Scientist: How does a binder grip exposed beta strands where greasy side chains lie among charged ones, and backbone groups need hydrogen-bond partners? That is the problem at this site on a WGR domain-containing protein from an Acidisphaera species.

The target is: MTSLSIKLEARSPAHRCHRAYEIAVSADLFGAWLVEMSYGRIGALVRTKARSFSTADAAAAEVKACMRKRASAPRRIGVAYRLKSAAQHGDWHWPDLDERLCAWFPRSGNAPSCHDFT

The starting nanobody is: QVQLVESGGGSVQAGGSLRLSCAASGRTSSIVAMAWFRQAPGKERENVAVIRFIIGRIYYAESVKGRFTISRDNAKNTVYLQMNSLKPEDTAVYYCAAPGLGDGNYLNPDDYDYWGQGTQVTVSS

Computed backbone of the complex, before any changes:
């Protein structure tokens, strides 16, 4: 069961940039927190990283570090990531998630709401 | 630590359908994805479909899009491959696989740690 999901895209035909980044968190039955990231060309997100953390706070710190790195994209690649969606559920709780993400990433046009996770 | 067992293979005429199952057992709580691969005689093992449990995405090889459907039964730790409109070129041994934690590419068989023994699918014309 997914406890957190964040989806980002960086699109610029002028910079020949068509990237997507996704990160999700789930708790396992043993109290560990699984963090999975996926990245690559939009429509072909086959590159992955997956890590396990003993606490939700450690998992959240990993997610925040990943988001800060994506927020640096304008300086690194000349194209900003835009927020496509974000949702949180269950025992996972990140206060001010939407406010924080909107400060890092502008929303993409026609993006689903942060509460619409599918 | 993780065991994968495929079932549901067999012989069918072109145009027919089969449903493969992959039951996972052991320390399955950290499995974040499962995939189907296939290998025809004399060919390399190739990805057919991937289902990602946490991210919630599904990938299909272009040759099977619209004909095959991968799905999961969370209650049974089982992943299925529904294969419709089968063609002779779908004839292969089908394997289910799961990665370990770490970095990888879900289309690359070398990045999967756990494999089933395989189940034969034969499609006659």
């Amino acid at each position: 069961m997914t406890s957190l999901s964040i989806k980002l895209e960086a699109r610029s035909p002028a910079h020949r940039c068509h990237r997507a980044y996704e990160i999700a968190v789930s708790a396992d039955l043993f109290g560990a927190w699984l963090v999975e990231m996926s990245y690559g060309r939009i429509g072909a997100l086959v590159r992955t990283k997956a890590r396990s953390f003993s606490t939700a706070d450690a998992a959240a710190a990993e997610v925040k570090a990943c988001m800060r790195k994506r927020a640096s994209a304008p300086r690194r690649i000349g194209v900003a990531y835009r927020l496509k969606s974000a949702a949180q559920h269950g025992d996972w709780h990140w206060p001010d998630l939407d406010e924080r993400l909107c400060a890092w990433f502008p929303r993409s046009g026609n993006a689903p709401s942060c509460h619409d996770f599918t | 630590q993780v065991q994968l067992v495929e079932s549901g293979g067999g012989s069918v005429q072109a145009g027919g359908s089969l449903r493969l199952s992959c039951a996972a057992s052991g320390r399955t709580s950290s499995i974040v994805a499962m995939a189907w691969f296939r290998q025809a005689p004399g060919k390399e093992r190739e990805n057919v479909a991937v289902i990602r449990f946490i991210i919630g995405r599904i990938y299909y090889a272009e040759s099977v899009k619209g004909r095959f459907t991968i799905s999961r039964d969370n209650a049974k730790n089982t992943v299925y491959l529904q294969m419709n409109s089968l063609k002779p070129e779908d004839t292969a041994v089908y394997y289910c696989a799961a990665p370990g934690l770490g970095d990888g590419n879900y289309l690359n068989p070398d990045d999967y740690d756990y494999w089933g023994q395989g189940t034969q699918v034969t499609v006659s014309s």

Colleague: Every structure here is computed, and every outcome comes from comparing predicted interfaces, with nothing measured. Numbering runs sequentially along each chain and follows no antibody scheme.

Scientist: The binder's Ile54, in CDR2, lies against target Ala24, Val25, Ser26, Leu34 and Glu36. In CDR3, Gly102 and Gly104 pair backbone to backbone with target Ala50 and Thr48. Do Ile54Val, Gly102Met and Gly104Ser together loosen the hold?

Colleague: Yes, the predicted hold is greatly reduced, and no reliable pose emerges. Side chains in place of the glycines may obstruct backbone pairing, or valine may cover too little surface. The starting sequence remains the working design.

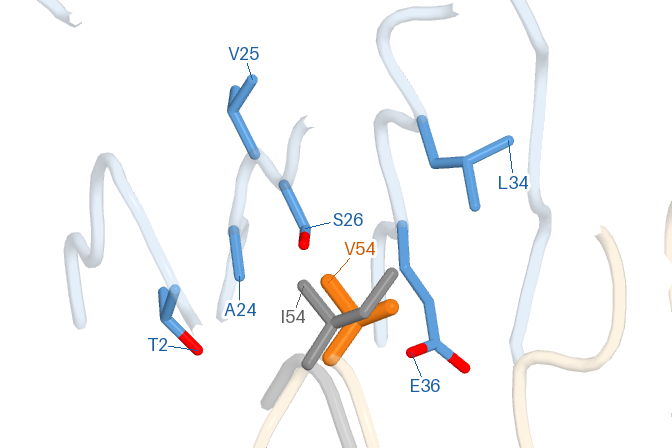
Ile54Val near target Ala24, Val25, Ser26 and Leu34, with the old side chain gray, the new one orange and target residues blue. Here and below, any dashes link polar atoms that lie close in one sampled model; only those that persist from model to model count as bonds in the text.

Scientist: Binder Val32, in CDR1, touches target Glu36, and binder Asp103 touches target Lys49. The binder's Tyr106 hydrogen-bonds to that same glutamate and to the target's Val46 backbone. Do Val32Tyr, Asp103Thr and Tyr106Phe strengthen binding?

Colleague: Yes, predicted binding strengthens, and this becomes the working design. Tyr32 reaches target Ala50 as well as Glu36, while Thr103 only grazes the target. Phe106 gives up the glutamate bond, keeps the backbone pairing and rests on target Val46 and Thr48. Broader aromatic packing may help, but no substitution earns separate credit.

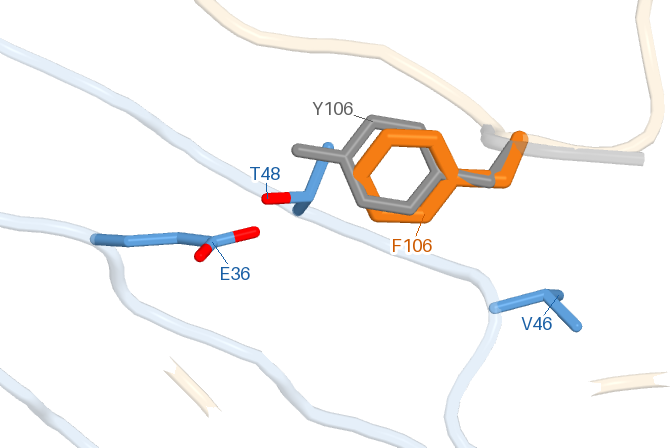
Tyr106Phe with target Glu36, Val46 and Thr48.

Scientist: Binder Tyr59 brushes target Val46, which binder Phe106 also contacts. Is it correct that a Tyr59His, Phe106Met variant outperforms the working design?

Colleague: No, predicted performance is on par, so neither is kept. His59 remains peripheral, and Met106 preserves the backbone bond and packing. A flexible hydrophobic chain can apparently stand in for the ring here.

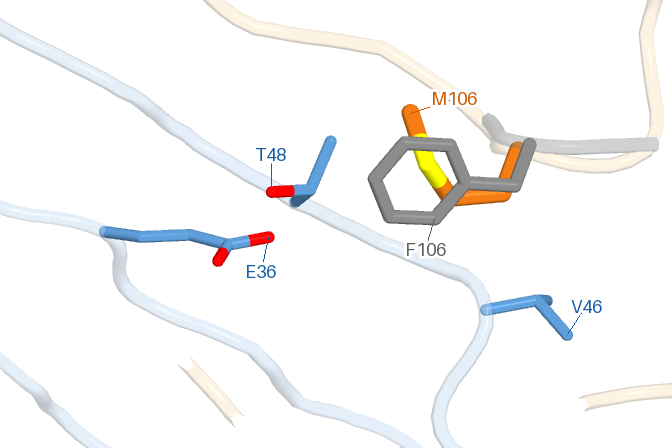
Phe106Met with target Glu36, Val46 and Thr48.

Scientist: In the binder, Ser29 meets target Asp28 and Phe30, Ile55 meets target Glu22, Ile23, Glu36 and Ser38, and Leu101 meets target Ala50 and Arg51. Before I order Ser29Lys, Ile55Ser and Leu101Phe, does the combination hurt binding?

Colleague: Yes, predicted binding suffers badly, with no dependable placement. Serine probably sacrifices the isoleucine's packing, and phenylalanine may fit poorly where leucine sits, though these effects cannot be separated.

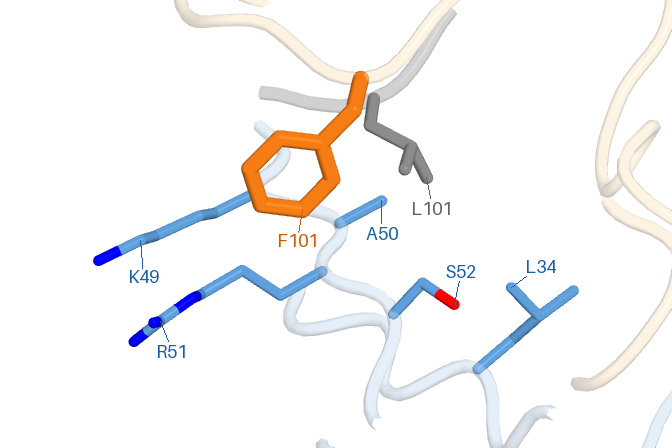
Leu101Phe laid onto the earlier design's pose, near target Ala50, Arg51 and Ser52.

Scientist: Take Ser29Asp, Thr103Ile and Gly104Arg. The serine adjoins target Asp28, the threonine skims target Tyr39, Thr48 and Lys49, and the glycine pairs with target Thr48. How would you classify this variant?

Colleague: Affinity-reducing, in the prediction. The binder shifts, and none of the new residues keeps steady contact. Aspartate may be repelled by target Asp28, and arginine may be too bulky for the close backbone approach.

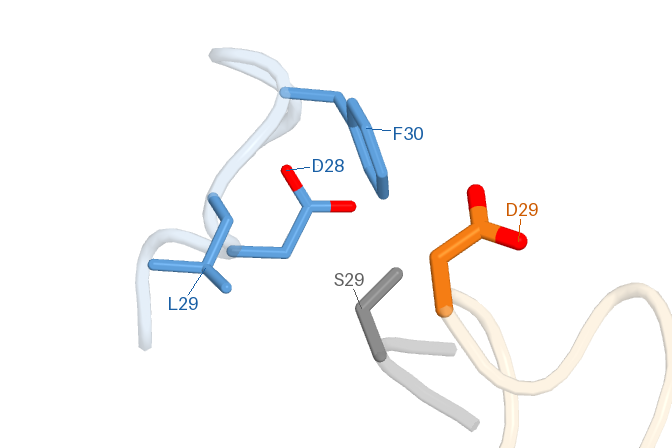
Ser29Asp with target Asp28, Leu29 and Phe30.

Scientist: Binder Arg52 forms a salt bridge with target Glu36 and hydrogen-bonds to target Ser38 and Leu45. The backbones of binder Ile54 and Gly102 bond to target Thr2 and Ala50, respectively. Should I prioritize Arg52Tyr, Ile54Pro and Gly102Leu?

Colleague: No, expected binding falls sharply, and the pose is too uncertain to read. Proline restricts the backbone and removes its amide hydrogen, which could distort CDR2, while leucine could crowd the CDR3 pairing.

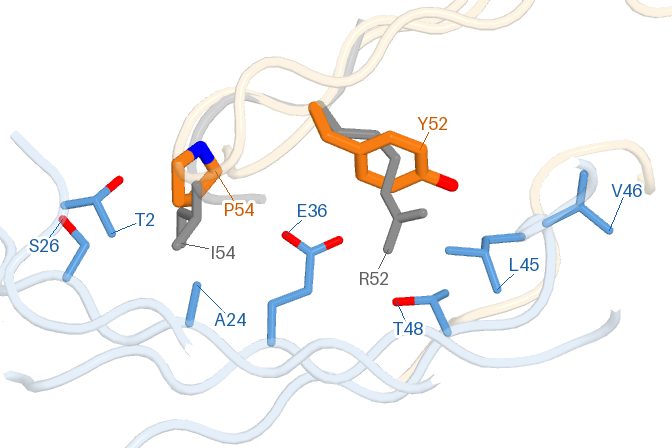
Ile54Pro and Arg52Tyr laid onto the earlier design's pose, near target Thr2, Ala24, Glu36 and Leu45.

Scientist: Ser29Asp and Leu101Gly replace the serine beside target Asp28 and Phe30 and the leucine over target Ala50 and Arg51. Do they reduce the hold?

Colleague: Yes, the modelled hold weakens. Asp29 still touches target Phe30 but puts negative charge near target Asp28, and Gly101 hardly reaches target Ala50. Repulsion and lost hydrophobic contact are both plausible causes.

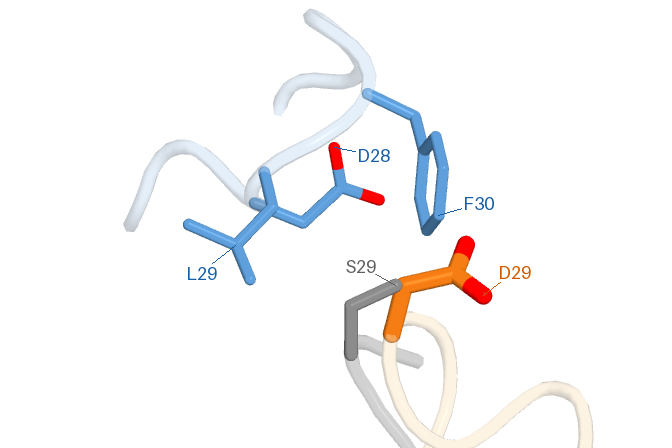
Ser29Asp beside target Asp28, Leu29 and Phe30.

Scientist: Suppose those positions change along with binder Ser30, which lightly touches target Leu34. Do Ser29Leu, Ser30Arg and Leu101Gly strengthen binding?

Colleague: No, computed binding gets much weaker, and no convincing arrangement appears. Larger CDR1 side chains may compound the loss of the leucine's packing, but there are no trustworthy contacts to confirm that.

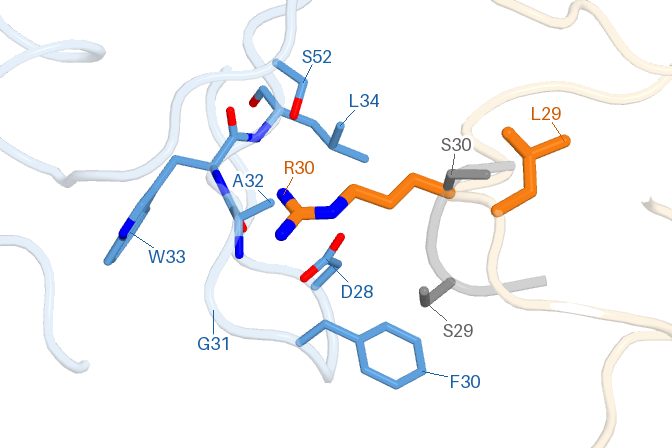
Ser30Arg and Ser29Leu laid onto the earlier design's pose, near target Asp28, Phe30 and Leu34.

Scientist: Binder Leu101, Gly104 and Phe106 run along target Ala50, Thr48 and Val46. Would a Leu101Trp, Gly104Arg, Phe106Ala variant outperform the working design?

Colleague: No, it is predicted to underperform by a wide margin, without a settled pose. Adding bulk at the leucine and glycine while stripping away the phenyl ring probably spoils the fit of CDR3 along the strand.

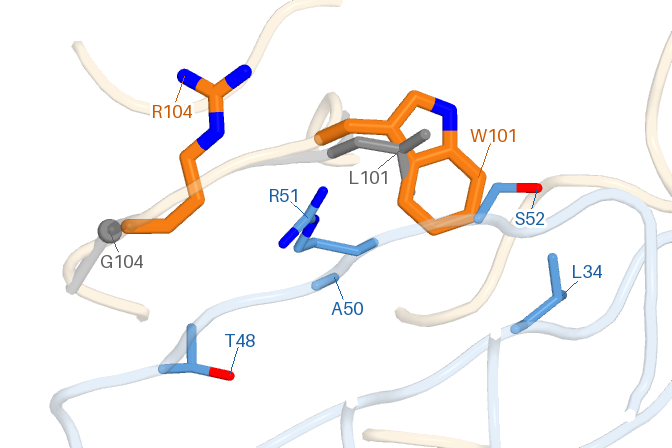
Leu101Trp and Gly104Arg with target Thr48, Ala50, Arg51 and Ser52.

Scientist: Ser29Gly removes the side chain beside target Asp28 and Phe30, and Arg52Thr replaces the arginine bonded to target Glu36, Ser38 and Leu45. Before this pair goes on the order sheet, does it hurt binding?

Colleague: No, it is predicted to help, and both substitutions join the working design. Gly29 makes only glancing contact, while Thr52 hydrogen-bonds to target Glu36 and nestles against it. Elsewhere in the binder, Tyr32 gains a hydrogen bond to target Thr48, and the Ile54 backbone gains one to target Glu36. Binder Arg57 loses some packing on target Glu22 but no longer sits near the like charge of target Lys7. The smaller residues may let their neighbors settle better, outweighing the lost salt bridge, though either substitution could be responsible.

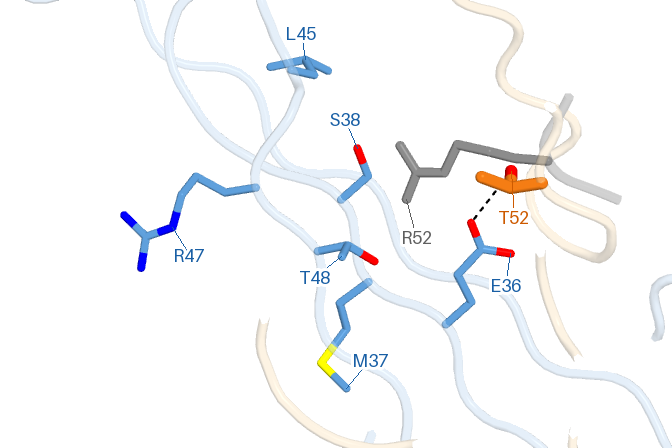
Arg52Thr with target Glu36, Ser38 and Leu45.

Scientist: Binder Ile55 now lies against target Glu22, Glu36, Met37 and Ser38, and binder Leu107 covers target Val46. Is Ile55Leu with Leu107Asp enhancing, reducing or neutral?

Colleague: Strongly affinity-reducing, as modelled, and the binder finds no credible position. Placing a carboxylate against valine is probably costly, because it sheds water without gaining a polar partner. The altered branching at binder position 55 may contribute too.

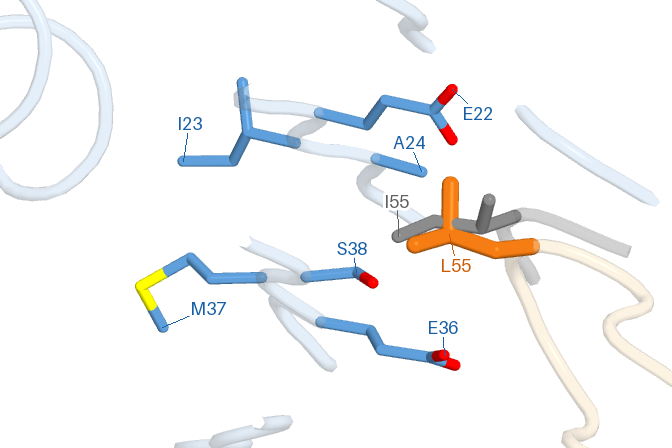
Ile55Leu with target Glu22, Glu36, Met37 and Ser38.

Scientist: Binder Arg57 makes a salt bridge to target Glu22, bonds to target Ser38 and leans on target Leu45. Binder Ser30 grazes target Leu34, and binder Phe106 covers target Val46 and Thr48. Should Ser30Arg, Arg57Phe and Phe106Met get priority?

Colleague: No, predicted binding falls. Arg30 finds no steady partner, and Phe57 trades the polar bonds for contact with target Ala44, Leu45 and Val46. Met106 keeps its backbone bond but loses packing against target Val46. Since methionine seems tolerated in the earlier variant, the lost Arg57 bonds are the likelier cause.

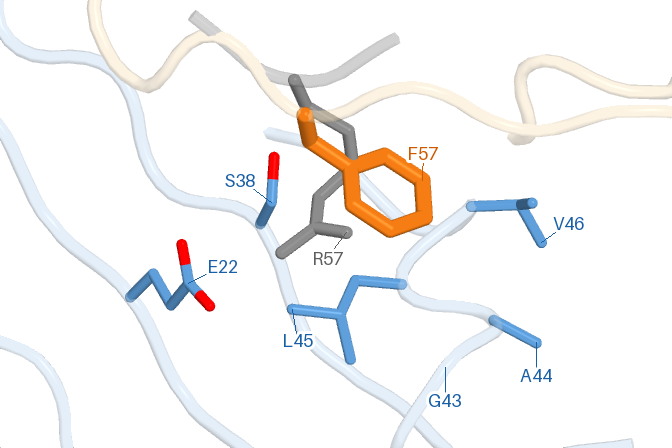
Arg57Phe with target Glu22, Ser38, Ala44, Leu45 and Val46.

Scientist: Arg57Glu, Gly104Ala and Phe106Ala alter the partners of target Glu22, Thr48 and Val46, respectively. Do they weaken the hold?

Colleague: Yes, the predicted hold drops steeply. Glu57 faces the like charge of target Glu22, the pose shifts, and binder Thr52, Ile54 and Leu101 each lose some packing. Both alanines retain the backbone pairing, so repulsion and the missing ring seem better explanations than broken backbone bonds.

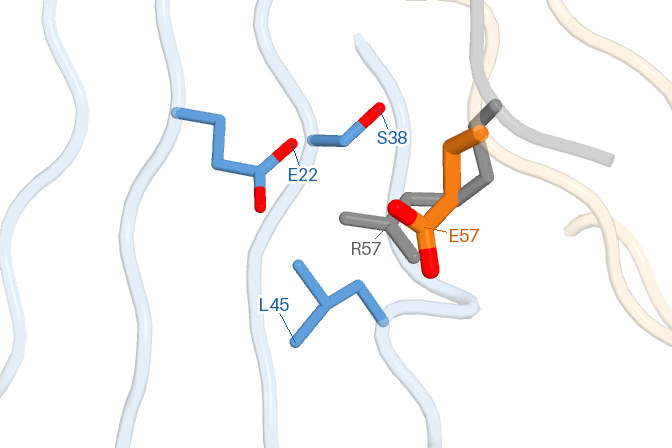
Arg57Glu with target Glu22, Ser38 and Leu45.

Scientist: In the binder, Ser30 skims target Leu34, Leu101 now rests on target Ala50 and Ser52, and Leu107 meets target Val46. Do Ser30Trp, Leu101Ile and Leu107Arg strengthen binding?

Colleague: No, binding is predicted to be far weaker, with no clear docking position. Charge again replaces the leucine beside target Val46, which may matter, although the bulky tryptophan or the isoleucine's branching could also interfere.

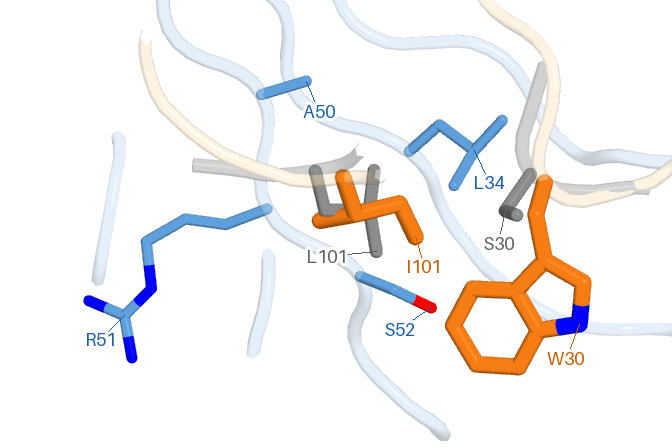
Leu101Ile and Ser30Trp with target Leu34, Ala50, Arg51 and Ser52.

Scientist: Binder Ile55 sits among target Glu22, Glu36, Met37 and Ser38, while binder Thr103 lies loosely near target Thr48 and Lys49. Is it fair to say Ile55Leu with Thr103Asp outperforms the working design?

Colleague: No, it underperforms in the prediction. Leu55 adds contact with target Ile23 and Ala24, and Asp103 settles against target Lys49, but binder Arg57 loses its hydrogen bond to target Ser38. That loss may count, though the contacts do not fully explain the result.

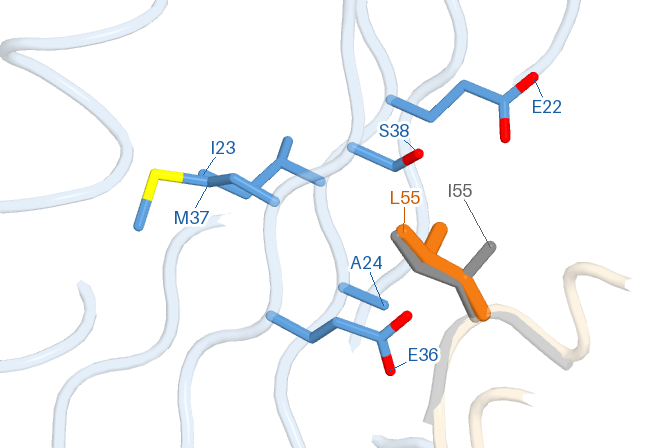
Ile55Leu with target Glu22, Ile23, Ala24, Glu36 and Ser38.

Scientist: Which design comes out best overall?

Colleague: The one carrying Ser29Gly, Val32Tyr, Arg52Thr, Asp103Thr and Tyr106Phe. It is predicted to bind better than the start, with moderate confidence in its interface.

Its sequence is: QVQLVESGGGSVQAGGSLRLSCAASGRTGSIYAMAWFRQAPGKERENVAVITFIIGRIYYAESVKGRFTISRDNAKNTVYLQMNSLKPEDTAVYYCAAPGLGTGNFLNPDDYDYWGQGTQVTVSS

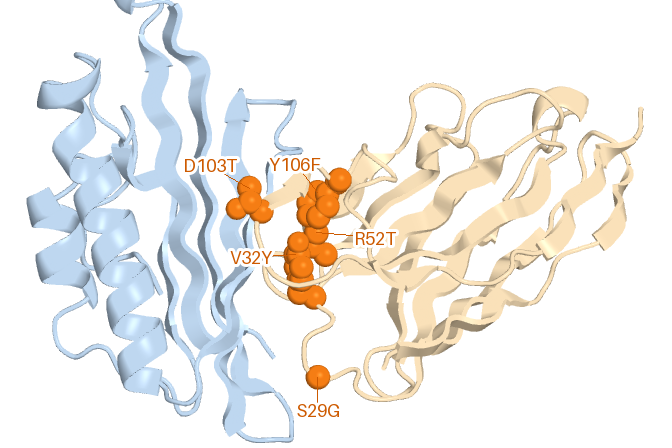
The whole final complex, with the target pale blue, the binder pale orange and side chains that differ from the start as orange spheres.

Scientist: So what does this target want from a binder?

Colleague: The predictions favor a CDR3 whose backbone pairs with target Ala50, Thr48 and Val46, through binder Gly102, Gly104 and a sizeable hydrophobic residue at 106, with leucines at 101 and 107. In the binder's CDR2, they favor isoleucines at 54 and 55 lying across the strands, and arginine at 57 facing target Glu22. Binder Tyr32 and the small, polar Thr52 appear to suit the area around target Glu36, though neither is tried on its own.

The predictions argue against negative charge near target Glu22 or Asp28, charge of either sign at binder position 107, and replacing the CDR3 glycines or Leu101. Because every variant combines substitutions, these preferences remain inferences, and added contact is worth judging by what happens to the neighboring bonds.